Swapping side chains on a minibinder for YurZ

The target is YurZ, an alkylhydroperoxidase/carboxymuconolactone decarboxylase family protein from Pseudomonadota: MKVHCKDAIWNRPGLDRRTRSFLNLAMISALNRPHELKLHIRGAINNGLSKKEIQEVFLQVCIYCGVPAAIESFRIAREVFEEIAQNG

The starting binder has 72 residues: MSERSREFLETLDEALEEAEERGDRQAALEIARRGLAWYLDNEDEADADEVFDRMLDRAEEVLERIERRRRQ

Structure prediction before any mutation:
Amino acid sequence: MKVHCKDAIWNRPGLDRRTRSFLNLAMISALNRPHELKLHIRGAINNGLSKKEIQEVFLQVCIYCGVPAAIESFRIAREVFEEIAQNG
Amino acid sequence: MSERSREFLETLDEALEEAEERGDRQAALEIARRGLAWYLDNEDEADADEVFDRMLDRAEEVLERIERRRRQ
Repeated sequence: MKVHCKDAIWNRPGLDRRTRSFLNLAMISALNRPHELKLHIRGAINNGLSKKEIQEVFLQVCIYCGVPAAIESFRIAREVFEEIAQNG
Repeated sequence: MSERSREFLETLDEALEEAEERGDRQAALEIARRGLAWYLDNEDEADADEVFDRMLDRAEEVLERIERRRRQ
């Protein structure tokens, strides 16, 4: 059985999953994909990124990719954090 | 809302108004960046979410008005 392309990349030894999560958050934020961003914020938490670390990524996006993308990403992250806090 | 947070919002709003009057997009962007950094540094404060929402709604409005004027 062939491994899905995502699984093949995420399992490669060259970058750990935590580092890959940082990269994906920045890229998806800059690409302005809110549905994907919500999923990847949840995934980042599962990979051990803290709330502050996730928001630091979006502050970095603000500097290099644009303020509107960063604002939207902060709003989406707060929504996800609230959803997780409510569901435990 | 705390007096400190109210003073912060007033300062940012005055700066945003000045940026809008000049059509200074870069100044408005810098003010918005400062607001995001402030939120990250102050998110544990009881009024942080309210300050965030008010400041960034205002910043987005100002940025849109500046962009609209540049097209005219």

The site lies on target helices, where a hydrophobic patch (L59, C62, V67, I71, F74) is flanked by K52 and Q55 and by positively charged R75 and R78. The binder meets it with its second and third helices. Every structure and binding outcome here is a computed prediction, not a measurement. Each trial alters the baseline, the best design so far, and its swaps are kept only if they improve on it.

Does L40F+D49L+L56E do anything to binding? Yes, it is predicted to weaken it greatly, and no reliable pose emerges. D49L removes a salt bridge to target R78, L56E puts a charge where leucine touched target I71, and L40F adds bulk near target Q55. Any of these could be responsible.

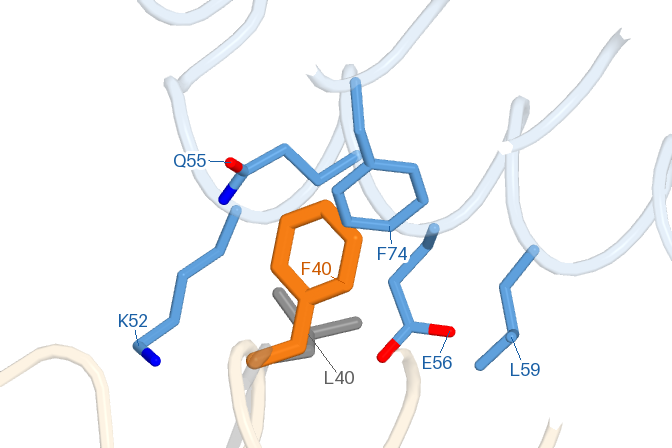
L40F, overlaid on the earlier pose near target K52, Q55 and F74, with the old side chain gray, the new one orange and target residues blue. Dashes in these pictures mark polar contacts in a single prediction; the discussion ignores those that don't recur across predictions.

Is the I31V+L36V+L40A version a better binder than the baseline? No, it is predicted to be poorer, with an uncertain placement. Binder L36 lay against target L59, C62, I71 and F74, and binder L40 against target K52, Q55 and E56, so trimming both may leave gaps. Binder I31 had no steady target contact.

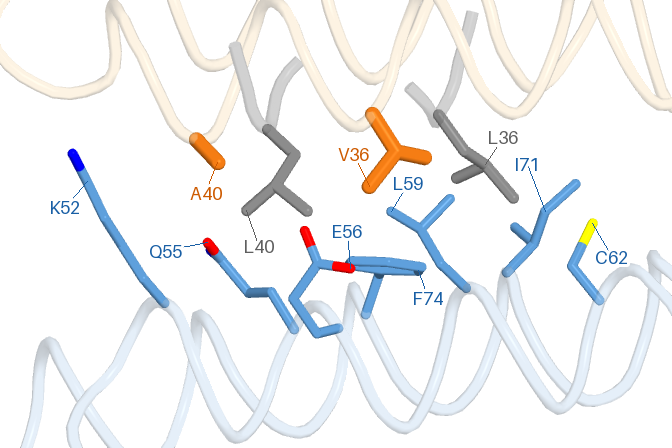
L36V and L40A beside target Q55, L59, I71 and F74.

Does L36F strengthen, weaken or preserve binding? It weakens it, by this prediction. No dependable pose shows why, but a rigid ring may fit poorly where leucine nestled among target L59, C62, I71 and F74.

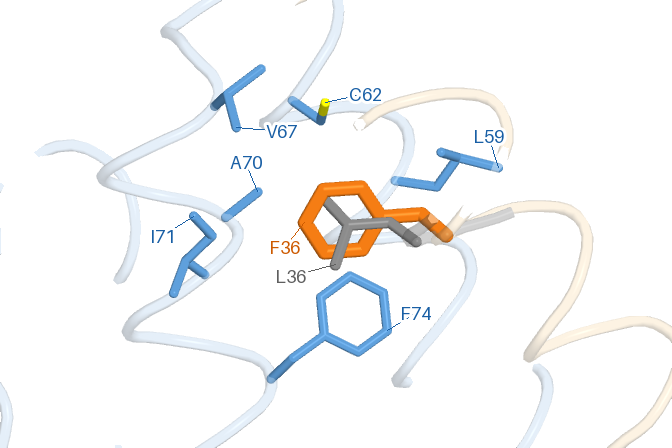
L36F among target L59, C62, I71 and F74.

Quick check on A48I: gain, loss or wash? A predicted loss. Binder A48 has no lasting contact with the target and the variant has no clear pose, so contacts do not explain this result.

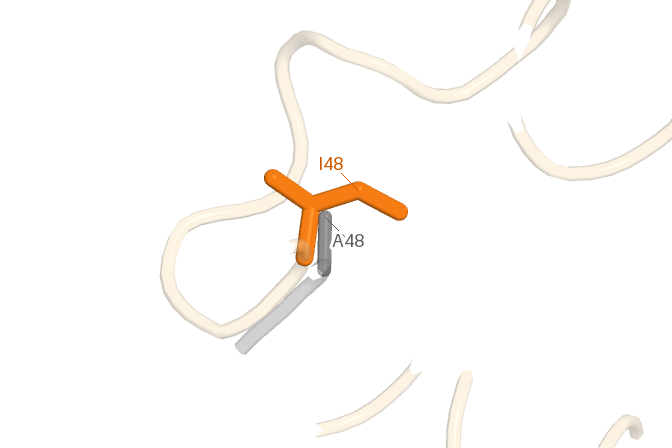
A48I, with no target residue near enough to draw.

Does A37T+L40V+D49N change binding at all? Yes, it strengthens predicted binding, and these swaps enter the baseline. Binder V40 keeps the backbone hydrogen bond to target K52 and now reaches hydrophobic L59 and F74. Binder N49 trades a salt bridge with target R78 for a backbone hydrogen bond, and no longer holds a negative charge near target E82. Binder T37, like the alanine, only grazes target L59. Better packing or less repulsion could account for the gain.

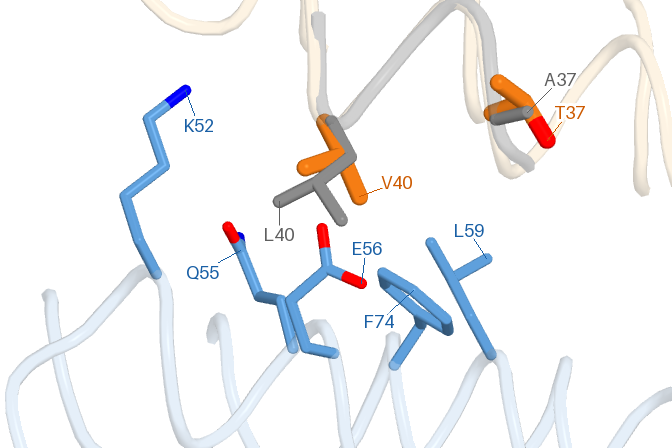
L40V and A37T near target K52, Q55, L59 and F74.

Does A32F+Y39W+E43D make a better binder than this baseline? No, a poorer one, as modelled. Binder F32 gains packing against target V67 and I71, and binder W39 touches target F74 as the tyrosine did. The shorter binder D43 keeps its links to target K51 and Q55 but loses the salt bridge to K52. Binder D57 also loses its bridge to target R75. These losses may outweigh the added packing.

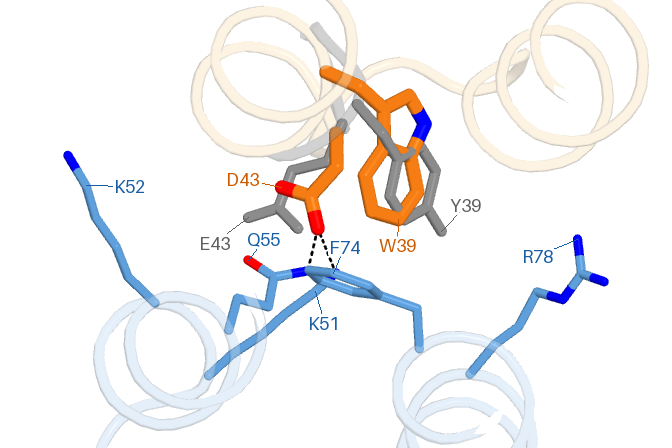
E43D and Y39W with target K51, K52, Q55 and F74.

What is the best estimate for R33Y+L36W+D41S: stronger, weaker or unchanged? Much weaker, by this prediction, with no settled pose. Binder R33 rested on target C62 and V67, while binder D41 only brushed target K52. Tryptophan may crowd the leucine's place by target I71 and F74, echoing L36F, though its effect is not isolated.

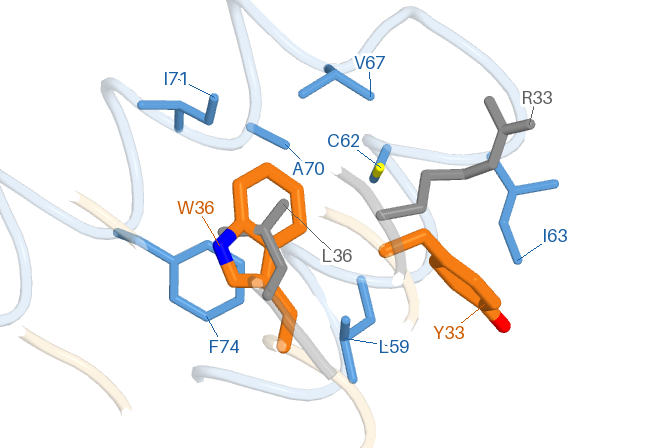
L36W and R33Y near target C62, V67, I71 and F74.

Is E43I+F52R a gain, a loss or a wash? A computed loss. Binder I43 still touches target K52 but cannot form the glutamate's salt bridges to K51 and K52. F52R gives up packing against target F74 and R75 and brings a positive charge close to R78, which probably repels it.

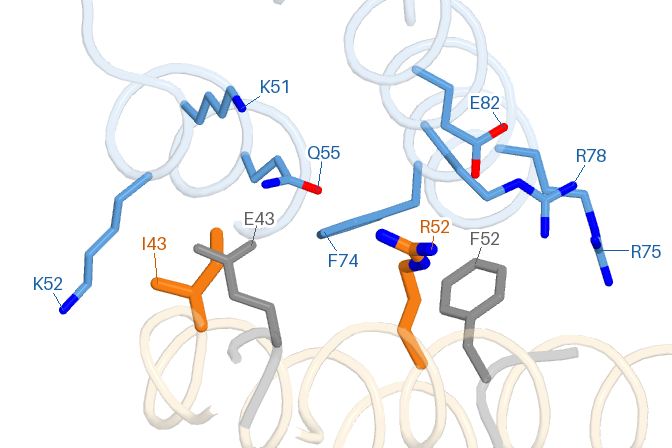
F52R and E43I with target K51, K52, F74 and R78.

Does A32F+L36T have any effect on binding? Yes, it is predicted to strengthen it, and both swaps carry forward. The pose shifts. Where alanine hardly reached target V67, binder F32 now lies against target L59, I71 and F74. Binder T36 gives up the leucine's contacts with target C62 and I71, keeps F74 and gains a backbone hydrogen bond to Q55. The ring may take over the leucine's packing while the smaller threonine makes room.

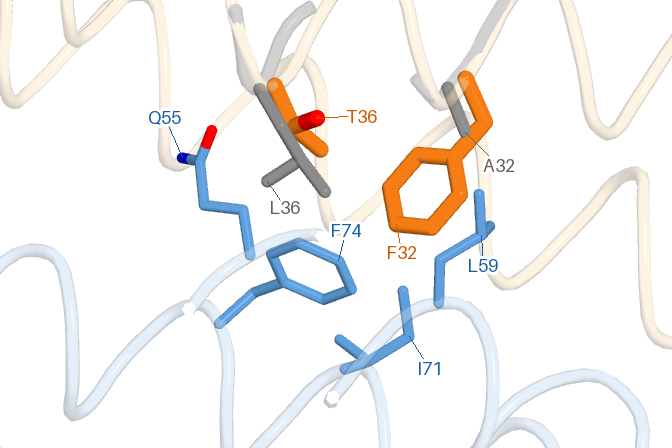
L36T and A32F, with the old binder overlaid on the new pose, beside target Q55, L59, I71 and F74.

Is the N49M+D57Q version better than the baseline? No, it is predicted to bind far more poorly, and it cannot be placed reliably. In the baseline, binder N49 touches target R78 and hydrogen-bonds to E82, while binder D57 forms a salt bridge with target R75. Losing either polar pairing could be costly.

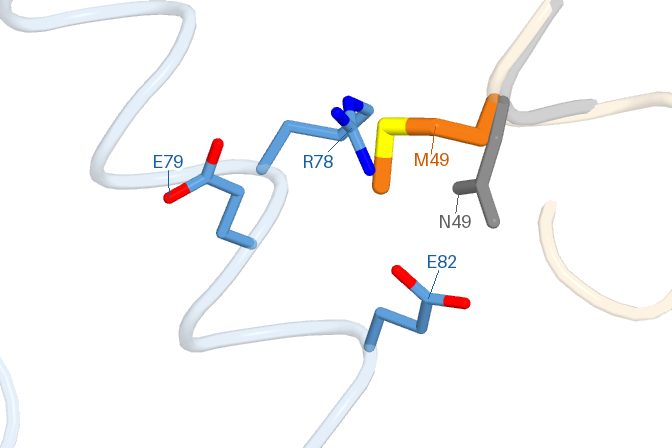
N49M, overlaid on the earlier pose, near target R78, E79 and E82.

Would F32L+T36I strengthen, weaken or preserve binding? It weakens it sharply, by this prediction. The pose shifts, and binder L32 touches target V67 and I71 without the ring's reach to L59 and F74. Binder I36 still meets target F74, but the backbone hydrogen bond to Q55 disappears. The pair seems to undo much of the arrangement that came with A32F+L36T.

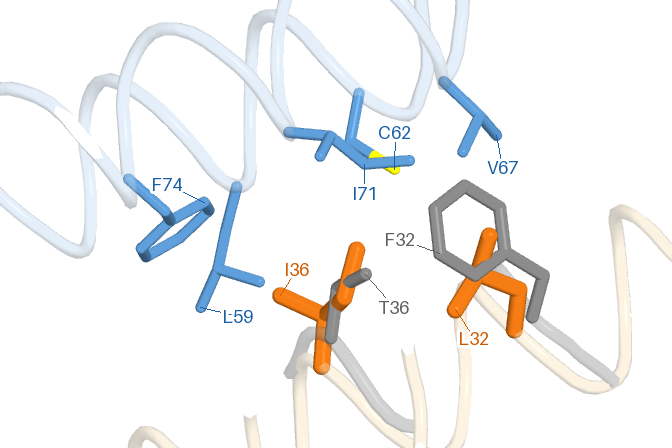
T36I and F32L, with the old binder overlaid on the new pose, near target L59, V67, I71 and F74.

Gain, loss or wash for F32N+Y39I? A large predicted loss, leaving no trustworthy pose. Polar asparagine replaces the ring that covered target L59, I71 and F74, and isoleucine replaces the ring against target R78 and F81. Both surfaces may prefer a broad aromatic partner.

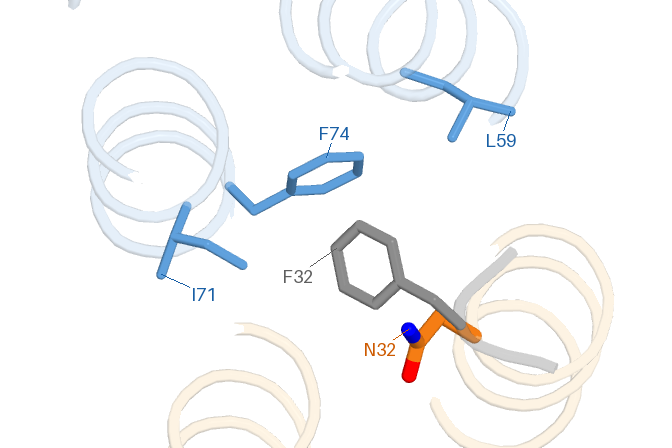
F32N, overlaid on the earlier pose, facing target L59, I71 and F74.

Does D53S do anything to binding? Yes, it greatly weakens predicted binding, and the pose becomes uncertain. Binder D53 forms salt bridges with target R75 and R78 in the baseline. Neutral serine cannot replace them, which suggests that a negative charge matters here.

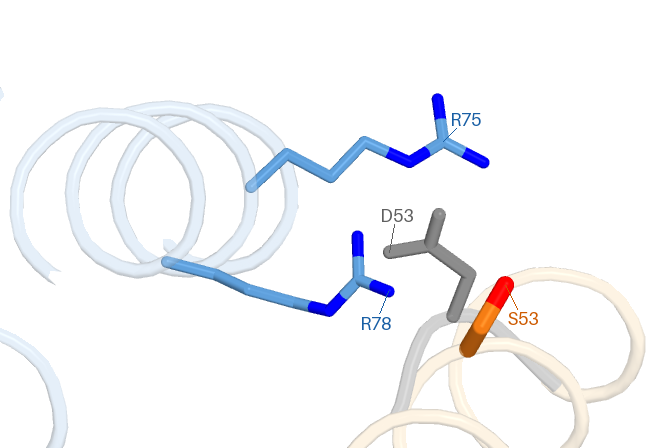
D53S beside target R75 and R78.

Does the L56F+D57W version bind better than the baseline? No, far worse, as computed, with no clear placement. Binder L56 fitted against target I71, F74 and R75, and binder D57 paired with that arginine's charge. The large rings may crowd this spot, and tryptophan cannot make the salt bridge.

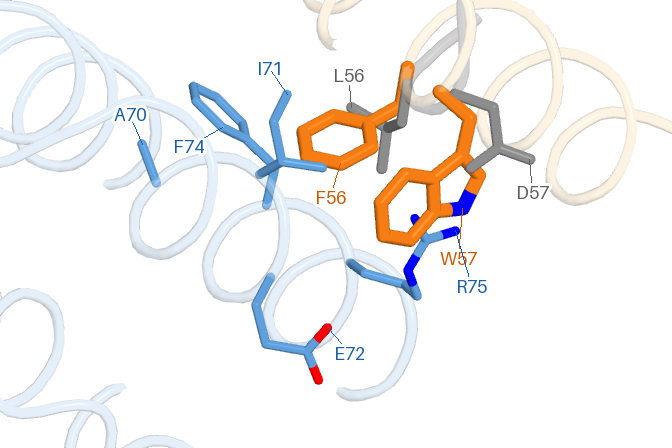
L56F and D57W, overlaid on the earlier pose, near target I71, F74 and R75.

Is binding stronger, weaker or preserved with R33V+Y39H+V40S? Weaker, by this prediction. Binder V33 keeps the arginine's contact with target L59. Binder H39, however, only skims target R78 and loses F81, while binder S40 gives up the valine's packing against target K51 and K52. The smaller, more polar side chains probably cover too little surface.

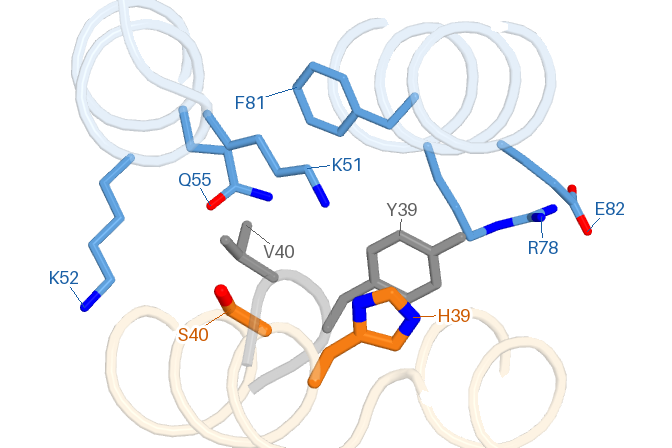
V40S and Y39H with target K51, K52, R78 and F81.

Quick check on Y39Q: gain, loss or wash? A large computed loss. Binder Q39 still touches target R78 and adds a hydrogen bond to Q55, but the tyrosine's contact with target F81 is gone. The new bond apparently cannot make up for the ring's packing.

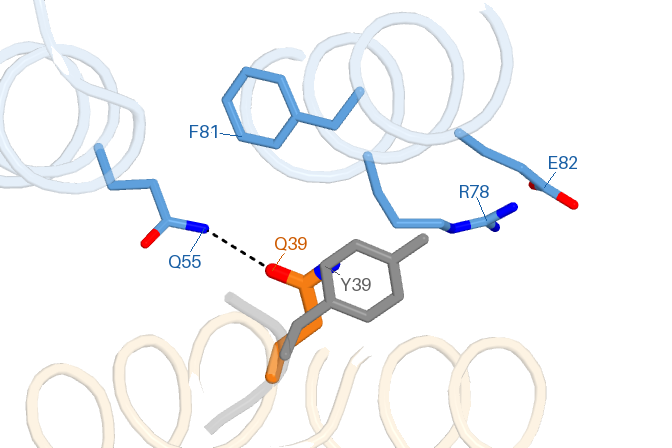
Y39Q near target Q55, R78 and F81.

Does E43L+E64Y affect binding? Yes, it is predicted to weaken it greatly. E43L exchanges a salt bridge to target K51 for packing against K52 and Q55, and E64Y loses contact with target V67 and P68. The pose shifts and binder F32 leaves target L59 and F74, so the cost may extend beyond the swapped positions.

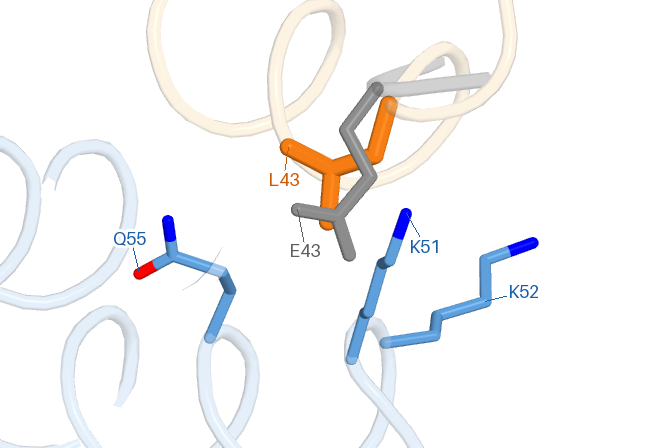
E43L, with the old binder overlaid on the new pose, beside target K51, K52 and Q55.

Is the Y39W version a better binder than the baseline? Yes, it is predicted to be better, and the swap is kept. Tryptophan retains the tyrosine's contacts with target R78 and F81 and extends to K51, F74 and A77. Nearby, binder T36 and T37 make new hydrogen bonds to target Q55, although some contacts go, including binder F32 with target L59. The broader ring probably fills more of the site. The same swap touched only target F74 in the unsuccessful A32F+Y39W+E43D trial, so its value may depend on the pose and its neighbours.

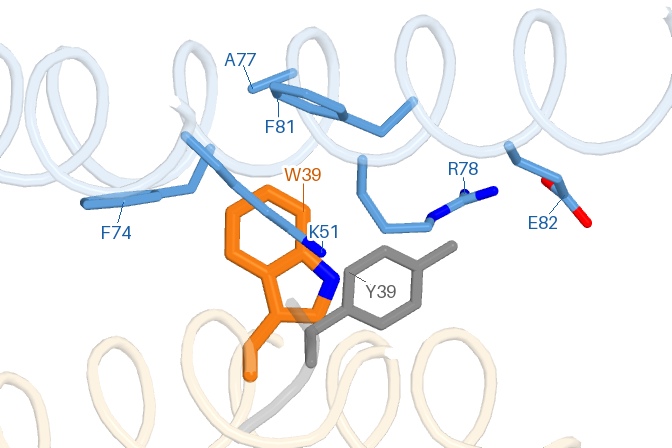
Y39W among target K51, F74, A77, R78 and F81.

The best design overall carries A32F+L36T+A37T+Y39W+L40V+D49N and is predicted to bind far better than the start, with a confidently modelled interface: MSERSREFLETLDEALEEAEERGDRQAALEIFRRGTTWWVDNEDEADANEVFDRMLDRAEEVLERIERRRRQ

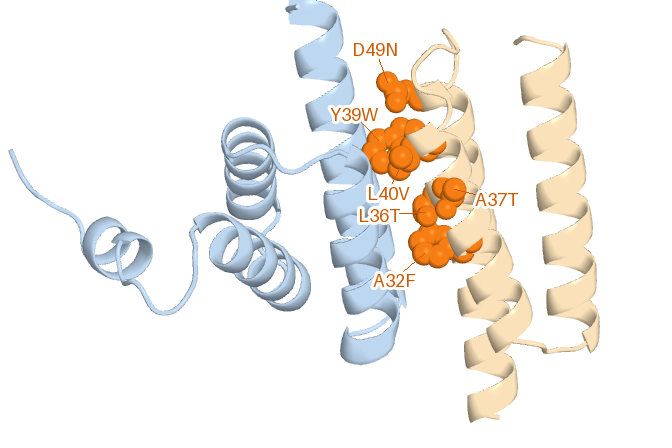
The whole final complex, with the target pale blue, the binder pale orange and side chains that differ from the start as orange spheres.

Against this target, the predictions favor aromatic rings at binder positions 32 and 39: phenylalanine against target C62, I71 and F74, and tryptophan reaching from target K51 to F81. Compact binder residues accompany them, with T36 and T37 hydrogen-bonding to target Q55, V40 against target K51, K52 and Q55, and neutral N49 on target R78. Only Y39W shows its benefit as a single swap; the others are supported in combination.

On the binder's third helix, the predictions favor hydrophobic F52 and L56 over target F74, with acids at binder positions 53, 57 and 60 facing target R75 or R78. The evidence is clearest for binder D53. Binder E43, near target K51, also seems worth keeping, though it is never swapped alone. The predictions argue against removing these acids, placing a positive charge beside target R78, putting a large ring at binder position 36 or isoleucine at 48, and replacing the rings at 32 and 39 with smaller side chains.